The target is a methyltransferase domain protein from Rhizobiaceae. Its binding site is a broad stretch of β-strands with a neighboring helix and loops, which a 64-residue minibinder meets with a strand and two helices.

Target sequence: MTGHAFQVLLDENAILATLAVMREHLAAGGRIVFESRNPAIDWKARWDGGVFEVIHDGLVVRKTRDVVSYDEGRAHFETRYHFPEETLVSESELLFLSRNDIERHLEASGLRADAVYGDWDRQPFDERNAEEMIFVVRRAS

Starting binder: NEEIIFIAFSSDLEILQRKMELLESILKKGNLSKKSKRELRIVLEDLEEQYRESIKKFEKFLEE

Backbone model:
């Protein structure tokens, strides 16, 4: 079952409620795996003003991305798809919590991170440079 | 008795799903020109591929 993405949980109550449900469904010896982006990376600079092309069968659709706001780890960004007759806007919000904040929420929920990796190949987490944090989580006791 | 249950979620997957749902709803309305419909389908195919690639990464991770 795919749960809600961790970064779309925009406040502490949503985070703790989601973690509580996950812990309730976790079998003995079970693990929870999720990813969140590392806030040490300057995501505003990385994502703002992005221009991309989607190319298929000789057709090109232009896609742009703008960061509308980024305050206290909360990002509001927009993706625009530039079609011949209109531009469509997709809006999203994400919360970028630090590793320490996430671990604090895990502990408050009776959970514990057994490992934090920097990428899906299980490379060690580099706090300065890793773009992703991949948490492997179990019951605390 | 060691039962491992992986509950995986990713902000990228959720965003991709929301974008696909938005574009599918617009395509269903049928108010677009033939050219715009074709270009919208191209974007949907790209989003679906990104979704599948993300799922493959997660599945490979679980295999250890």
């Amino acid at each position: 079952m795919t749960g809600h993405a961790f970064q779309v949980l925009l406040d502490e109550n949503a985070i703790l409620a989601t973690l509580a449900v996950m812990r309730e469904h976790l079998a003995a010896g079970g693990r929870i795996v999720f990813e969140s982006r590392n806030p040490a990376i300057d995501w505003k600079a990385r994502w703002d003003g992005g221009v991309f092309e989607v190319i298929h069968d000789g057709l090109v659709v232009r896609k742009t991305r703008d960061v509308v706001s980024y305050d206290e780890g909360r990002a509001h960004f927009e993706t625009r798809y530039h079609f011949p007759e209109e531009t469509l806007v997709s809006e999203s919000e994400l919360l970028f919590l630090s590793r320490n904040d996430i671990e604090r929420h895990l502990e408050a929920s009776g959970l514990r991170a057994d490992a934090v990796y920097g990428d899906w190949d299980r490379q060690p987490f580099d706090e300065r440079n890793a773009e992703e944090m991949i948490f492997v989580v179990r019951r605390a006791s | 008795n060691e039962e491992i249950i992986f509950i995986a979620f990713s902000s990228d997957l959720e965003i991709l799903q929301r974008k696909m749902e938005l574009l599918e709803s617009i395509l269903k309305k049928g108010n677009l020109s033939k050219k715009s419909k074709r270009e919208l389908r191209i974007v949907l195919e790209d989003l679906e591929e990104q979704y599948r690639e993300s799922i493959k990464k997660f599945e490979k991770f679980l295999e250890e």

Every structure and binding effect described here is computed rather than measured. Each mutant is compared with the parent sequence, meaning the best design so far, and swaps always refer to the binder.

## Mutant 1: I42V

Ile42, in the binder's second helix, rests against target His56 and Leu59. Shortening it to valine leaves predicted affinity essentially unchanged, and the swap is not kept. Valine reaches the same partners, so the missing carbon probably contributes little.

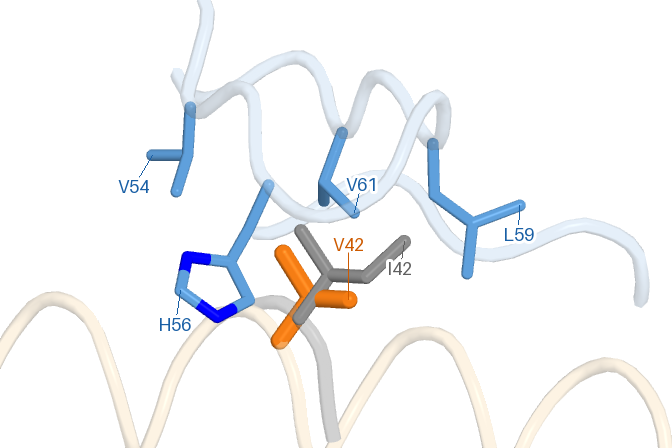
I42V near target His56 and Leu59, with the old side chain gray, the new one orange and target residues blue. The close-ups each come from a single predicted structure, whose polar contacts are dashed; the text follows the consensus of the predictions, so the two can differ.

## Mutant 2: N1S/F9L/E14D/F61I

Binder Asn1 has no stable partner. Phe9 lies against the target's N-terminal segment, Met22 and Phe34; Glu14 meets target Ala5 and Val8; and Phe61 nestles among target Val33, Tyr117, Trp120, Arg122, Ile134 and Val136. The mutant scores level with the parent sequence, which stays. The smaller residues shed contacts, but Leu9 keeps target Phe34 and Ile61 keeps target Val33, Tyr117 and Trp120, which may be enough.

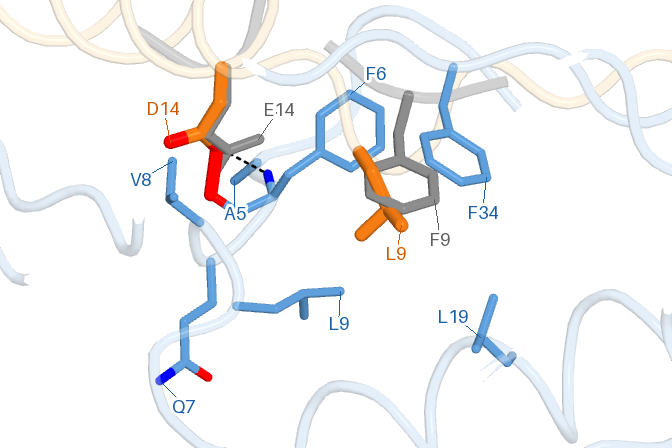
F9L and E14D near target Ala5, Val8 and Phe34, with the old binder laid onto the new pose.

## Mutant 3: E3S/I4T/R38W/F61E

Binder Glu3 touches target Ala27 and makes a backbone hydrogen bond with target Gly30, which Ile4 only grazes. Arg38 leans on target Leu59, and Phe61 fills the patch around target Trp120. Predicted affinity decreases sharply, and the swaps are dropped. No reliable pose emerges. A carboxylate in that largely hydrophobic patch is a plausible culprit, though it is not tested alone.

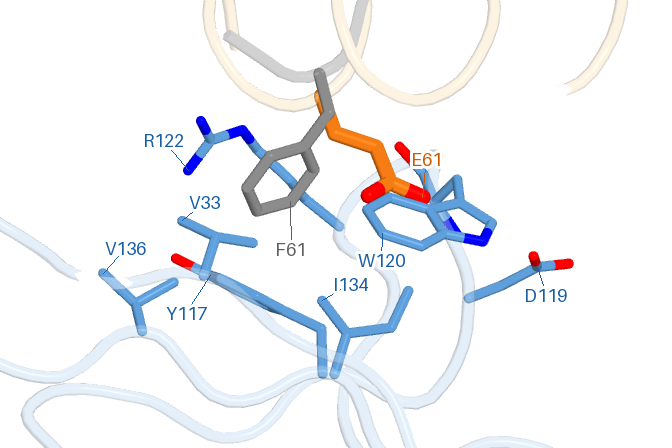
F61E laid onto the earlier design's pose, near target Val33, Tyr117 and Trp120.

## Mutant 4: E3H

Histidine replaces Glu3, in the binder's opening loop beside target Ala27 and Gly30. The swap is computed to be neutral and is not retained. His3 merely brushes the target loop, suggesting that little depends on this side chain.

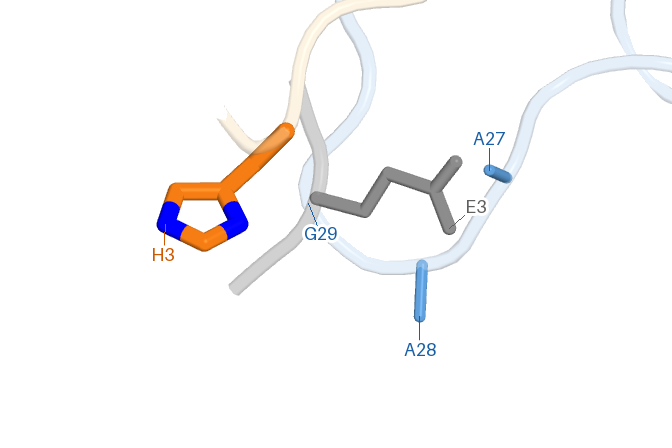
E3H beside target Ala27, Ala28 and Gly29.

## Mutant 5: I4L/A8L

Binder Ile4 skims target Gly29 and Gly30, while Ala8, in the binder's strand, skims target Gly3 and Val33. With leucine at both, expected affinity is about the same, and the parent sequence stands. Leu4 gains backbone hydrogen bonds to target His25 and Ala27, but neither side chain appears to find a pocket.

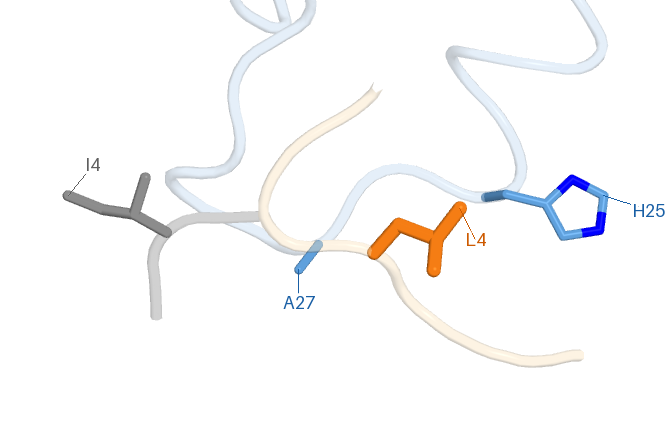
I4L near target His25 and Ala27, with the old binder superposed on the new pose.

## Mutant 6: L22K/E39Y

Leu22, in the binder's first helix, touches target Ser90. Glu39, in the second, lies against target Val61, Phe83 and Pro84. This mutant is expected to be a much stronger binder and becomes the parent sequence.

Tyr39 keeps those partners and adds target Leu59, while Lys22 hydrogen-bonds to the backbone of target Val89. Binder Leu40 also reaches target Leu88. An aromatic ring should suit the nonpolar surface better than a charge, but the two swaps cannot be credited separately.

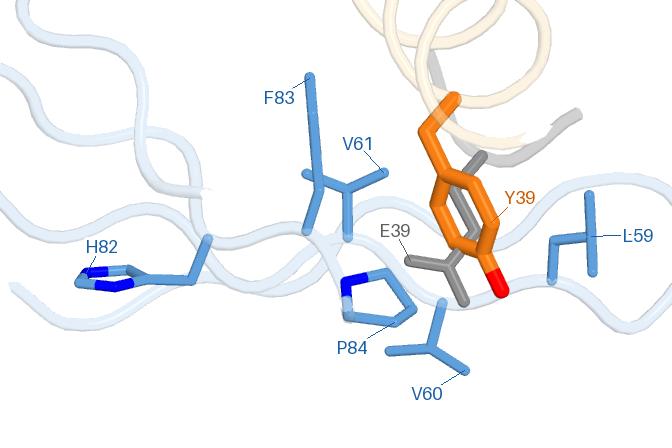
E39Y among target Leu59, Val61, Phe83 and Pro84.

## Mutant 7: F9Y

Binder Phe9 now contacts target Leu9, Met22 and Phe34. Adding a hydroxyl makes no real difference to predicted affinity, so phenylalanine stays. Tyr9 hydrogen-bonds to the backbone of target Ala5 but leaves target Leu9 and Phe34, perhaps an even trade.

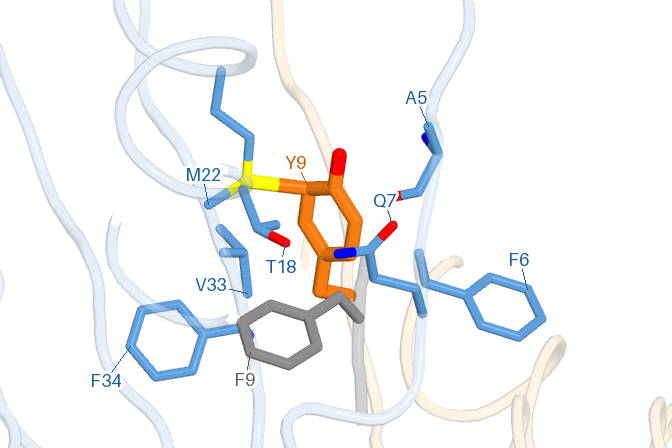
F9Y near target Ala5, Met22 and Phe34.

## Mutant 8: E3K/I7T/S11D/S33W

In the binder, Glu3 grazes target Ala27, Ile7 touches target Met22, Ser11 meets target Leu94, and Ser33 hydrogen-bonds to target Glu85. Together the swaps are computed to be neutral, and none is kept. The binder shifts, with Asp11 reaching target Leu10, Thr7 making only slight contact and Trp33 finding no lasting partner. Gains and losses may cancel.

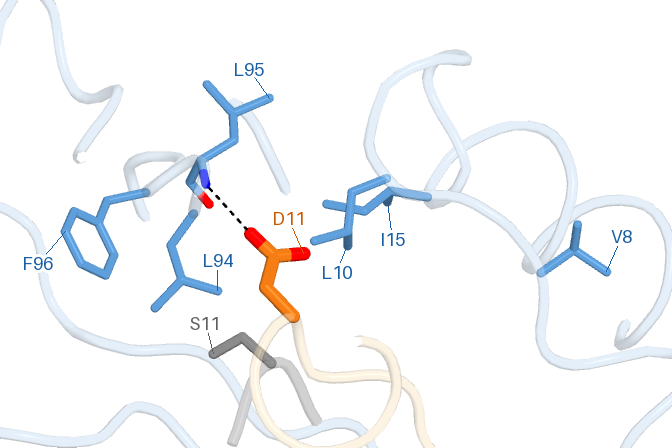
S11D near target Leu10, Leu94 and Leu95.

## Mutant 9: D12R/K22R/F61S/L62I

Binder Asp12 forms a salt bridge with target Arg37, and Lys22 bonds to the backbone of target Val89. Phe61 occupies its hydrophobic patch, and Leu62 just reaches target Val33. The mutant scores far below the parent sequence and is discarded.

Arg12 pairs with target Glu132 but faces the positive charge of target Arg37, and Arg22 loses its hydrogen bond. Ser61 retains only target Trp120 and a backbone bond to target Arg122. The emptied patch probably matters, though the other swaps may share the cost.

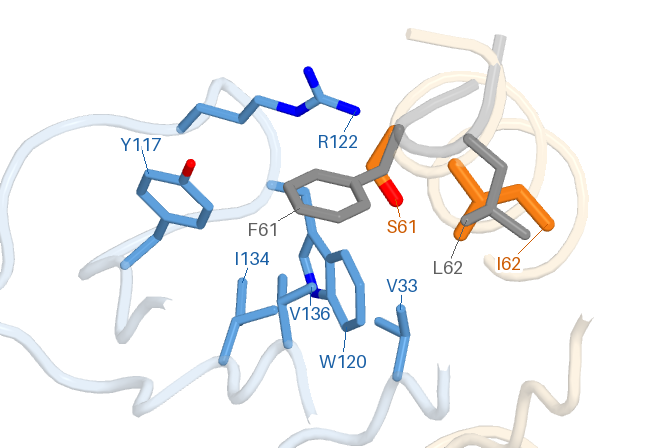
F61S and L62I near target Val33, Tyr117 and Trp120.

## Mutant 10: S11Q

Ser11 begins the binder's first helix, against target Leu94. Glutamine here is expected to enhance affinity and is carried forward. It preserves that contact and hydrogen-bonds to target Ser36 and the backbone of target Leu95. The longer amide seems to reach polar groups that serine cannot, and that the earlier aspartate does not engage.

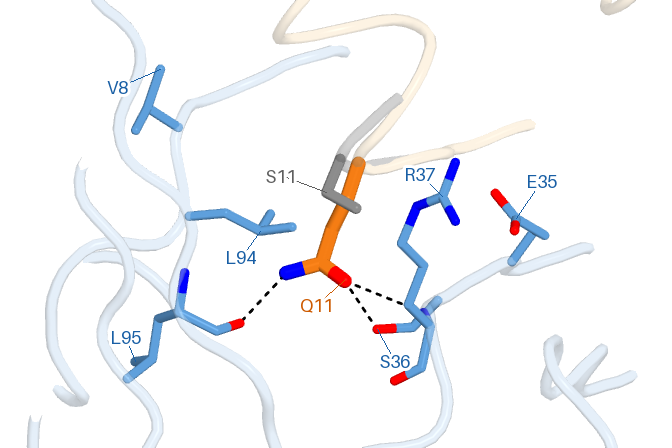
S11Q near target Ser36, Leu94 and Leu95.

## Mutant 11: F6Y/Y39F/L40V/E64D

Binder Phe6 lies on target Arg31, and Tyr39 on the surface around target Val61. Leu40 spans target Phe83 and Leu88, and Glu64 pairs with target Arg122. The combination is computed to be unfavorable and is dropped. Phe39 keeps its partners and Asp64 its salt bridge, whereas Tyr6 moves to target His25 and Val40 loses target Leu88. Those last two changes are the likelier causes.

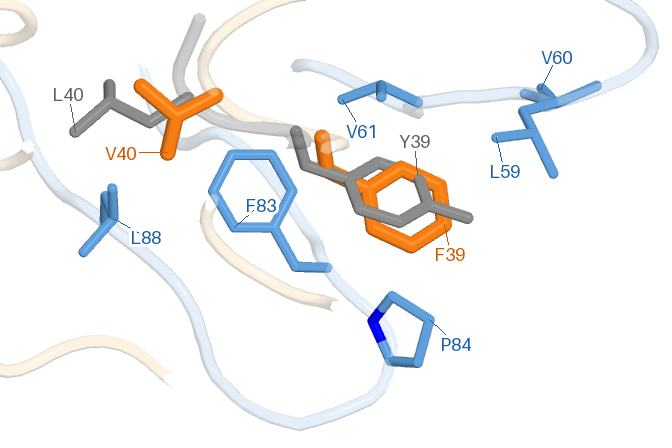
Y39F and L40V near target Val61, Phe83 and Leu88.

## Mutant 12: R18F/V43H

Arg18, in the binder's first helix, touches target Val8. Val43, in the second, tucks against target Val61, Tyr81 and Phe83. A much weaker binder is expected, so the parent sequence holds. Phe18 hardly engages the target, and His43 leaves target Phe83 for a position beside target Arg62 and Lys63. A polar ring may fit this hydrophobic spot poorly, although neither swap is isolated.

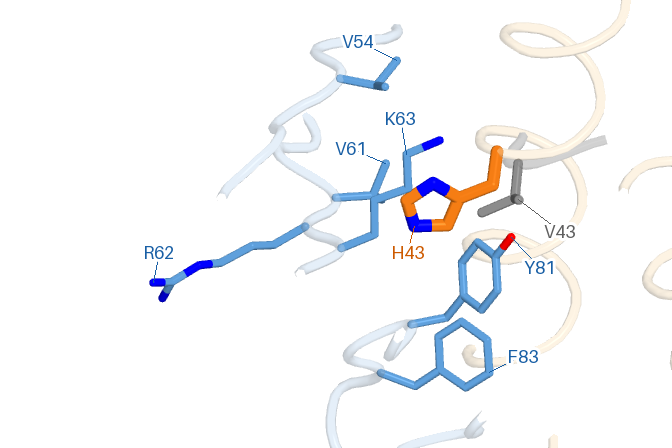
V43H among target Val61, Lys63, Tyr81 and Phe83.

## Mutant 13: L40I

Binder Leu40, against target Phe83 and Leu88, becomes its isomer. Predicted affinity decreases steeply, and leucine stays. Ile40 touches the same residues, so local contacts do not explain the drop. Branching at the β-carbon may disturb how the helix sits, which would fit distant losses such as binder Ile7 leaving target Leu26.

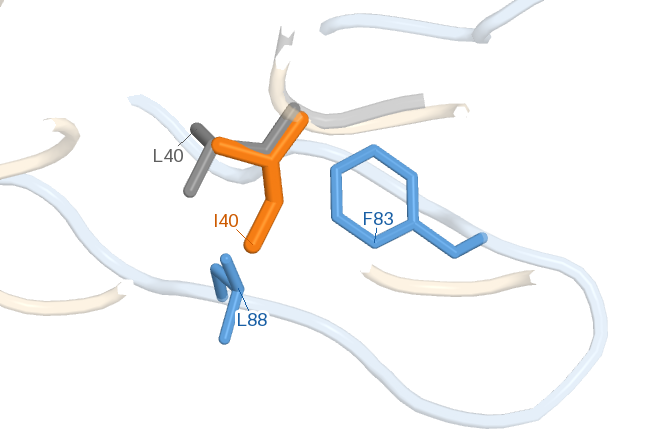
L40I beside target Phe83 and Leu88.

## Mutant 14: F61I

This time binder Phe61, in the patch around target Trp120, is swapped alone. Isoleucine scores on a par with the parent sequence and is not adopted. It gives up target Ile134 and Val136 but holds target Val33, Tyr117 and Trp120. A sizeable hydrophobic side chain apparently suffices without a ring.

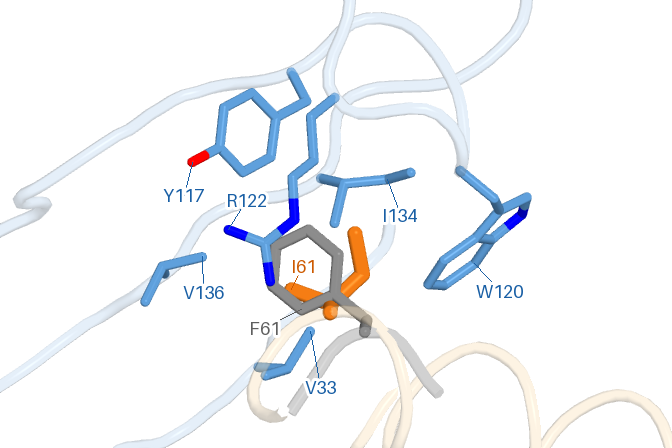
F61I near target Val33, Tyr117, Trp120 and Ile134.

## Mutant 15: F9S

Binder Phe9 is surrounded by the target's N-terminal segment, Met22 and Phe34. Cutting it back to serine leaves predicted affinity much as it was, and the parent sequence remains. Backbone hydrogen bonds to target Val33 and Glu35 survive, and the binder shifts so that its first helix makes new contacts with target Val8 and Leu10. Strand pairing seems to matter more here than the side chain.

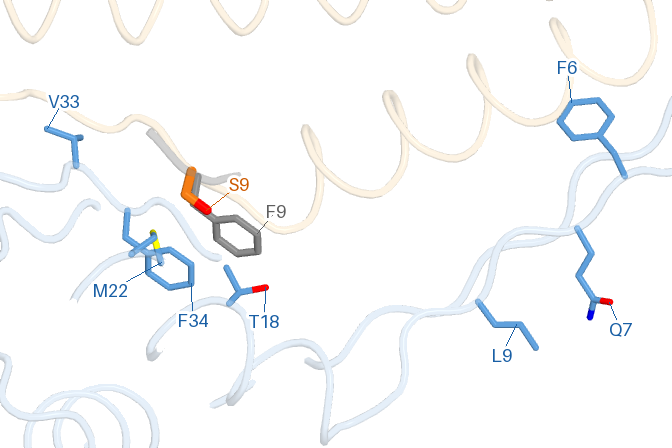
F9S near target Met22, Val33 and Phe34.

## Mutant 16: L40A

Alanine replaces binder Leu40, the neighbor of target Phe83 and Leu88. The swap is expected to reduce affinity and is rejected. Ala40 still touches target Phe83 but falls short of target Leu88. Taken with the valine and isoleucine mutants, this suggests that both leucine's reach and its shape count.

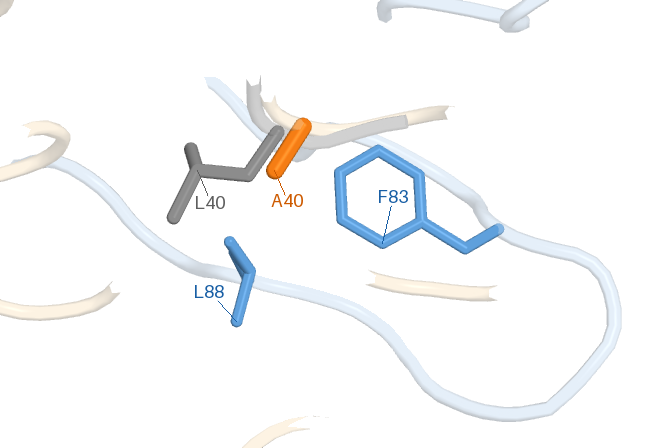
L40A beside target Phe83 and Leu88.

## Mutant 17: S36K/R41K/E45A/E49R

Along the binder's second helix, Ser36 touches target Glu86 and Glu45 hydrogen-bonds to target His56, while Arg41 and Glu49 have no persistent partners. Predicted affinity increases, making this the new parent sequence.

The pose shifts, Lys36 forms a salt bridge with target Glu86, and Ala45 rests on target His56. Lys41 stays free, and Arg49 sits near the like charge of target Lys63. The salt bridge is an attractive explanation, but no mutant tests it alone.

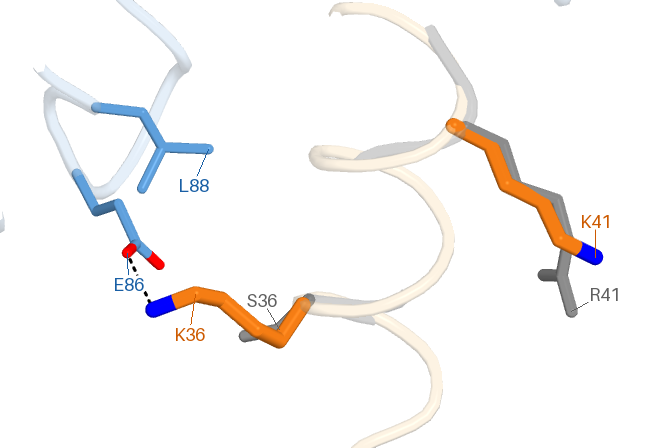
S36K and R41K with target Glu86 and Leu88, the old binder laid onto the new pose.

## Mutant 18: I42V/V43I

Binder Ile42 now contacts target His56, Asp57, Leu59 and Phe83, and Val43 contacts target Tyr81 and Phe83. Exchanging them is computed to be neutral, and the parent sequence is kept. Val42 loses target Asp57 and Leu59 while Ile43 gains target Phe6 and Leu88, so the packing seems simply redistributed.

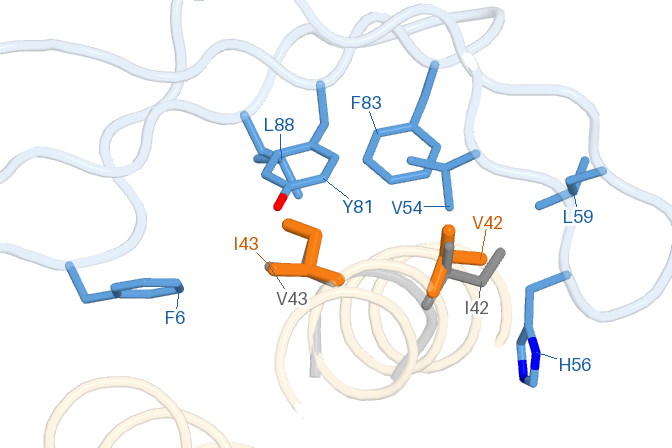
I42V and V43I near target His56, Tyr81, Phe83 and Leu88.

## What the target wants

The best design is mutant 17, which carries S11Q/L22K/S36K/E39Y/R41K/E45A/E49R. It is expected to be a much stronger binder than the starting design, and its interface is confidently modelled.

Final binder: NEEIIFIAFSQDLEILQRKMEKLESILKKGNLSKKKKRYLKIVLADLERQYRESIKKFEKFLEE

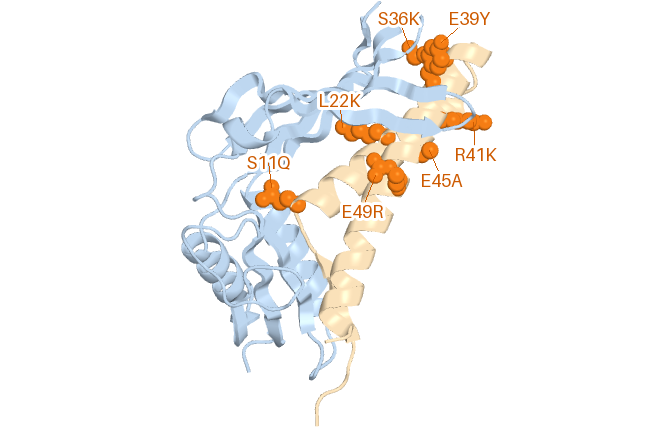
The final complex, with the target pale blue, the binder pale orange and side chains that differ from the start as orange spheres.

The predictions favor a hydrophobic face on the binder's second helix, laid over target Tyr81, Phe83 and Leu88. That means an aromatic residue at binder position 39, leucine specifically at 40, and valine or isoleucine at 42 and 43. Farther along, position 61 suits phenylalanine or isoleucine against target Val33, Tyr117 and Trp120.

The binder's strand pairs through its backbone with target Arg31, Val33 and Glu35, and tolerates varied side chains at position 9. Among polar contacts, binder Gln11, bonded to the backbone of target Leu95, has the clearest support. Binder Lys22 and Lys36 belong to favorable combinations, the latter facing target Glu86, and Asp12 retains its salt bridge with target Arg37.

The predictions argue against shortening or β-branching binder position 40. Less certainly, because these swaps come with others, they also disfavor histidine at 43 and a charged or small polar residue at 61.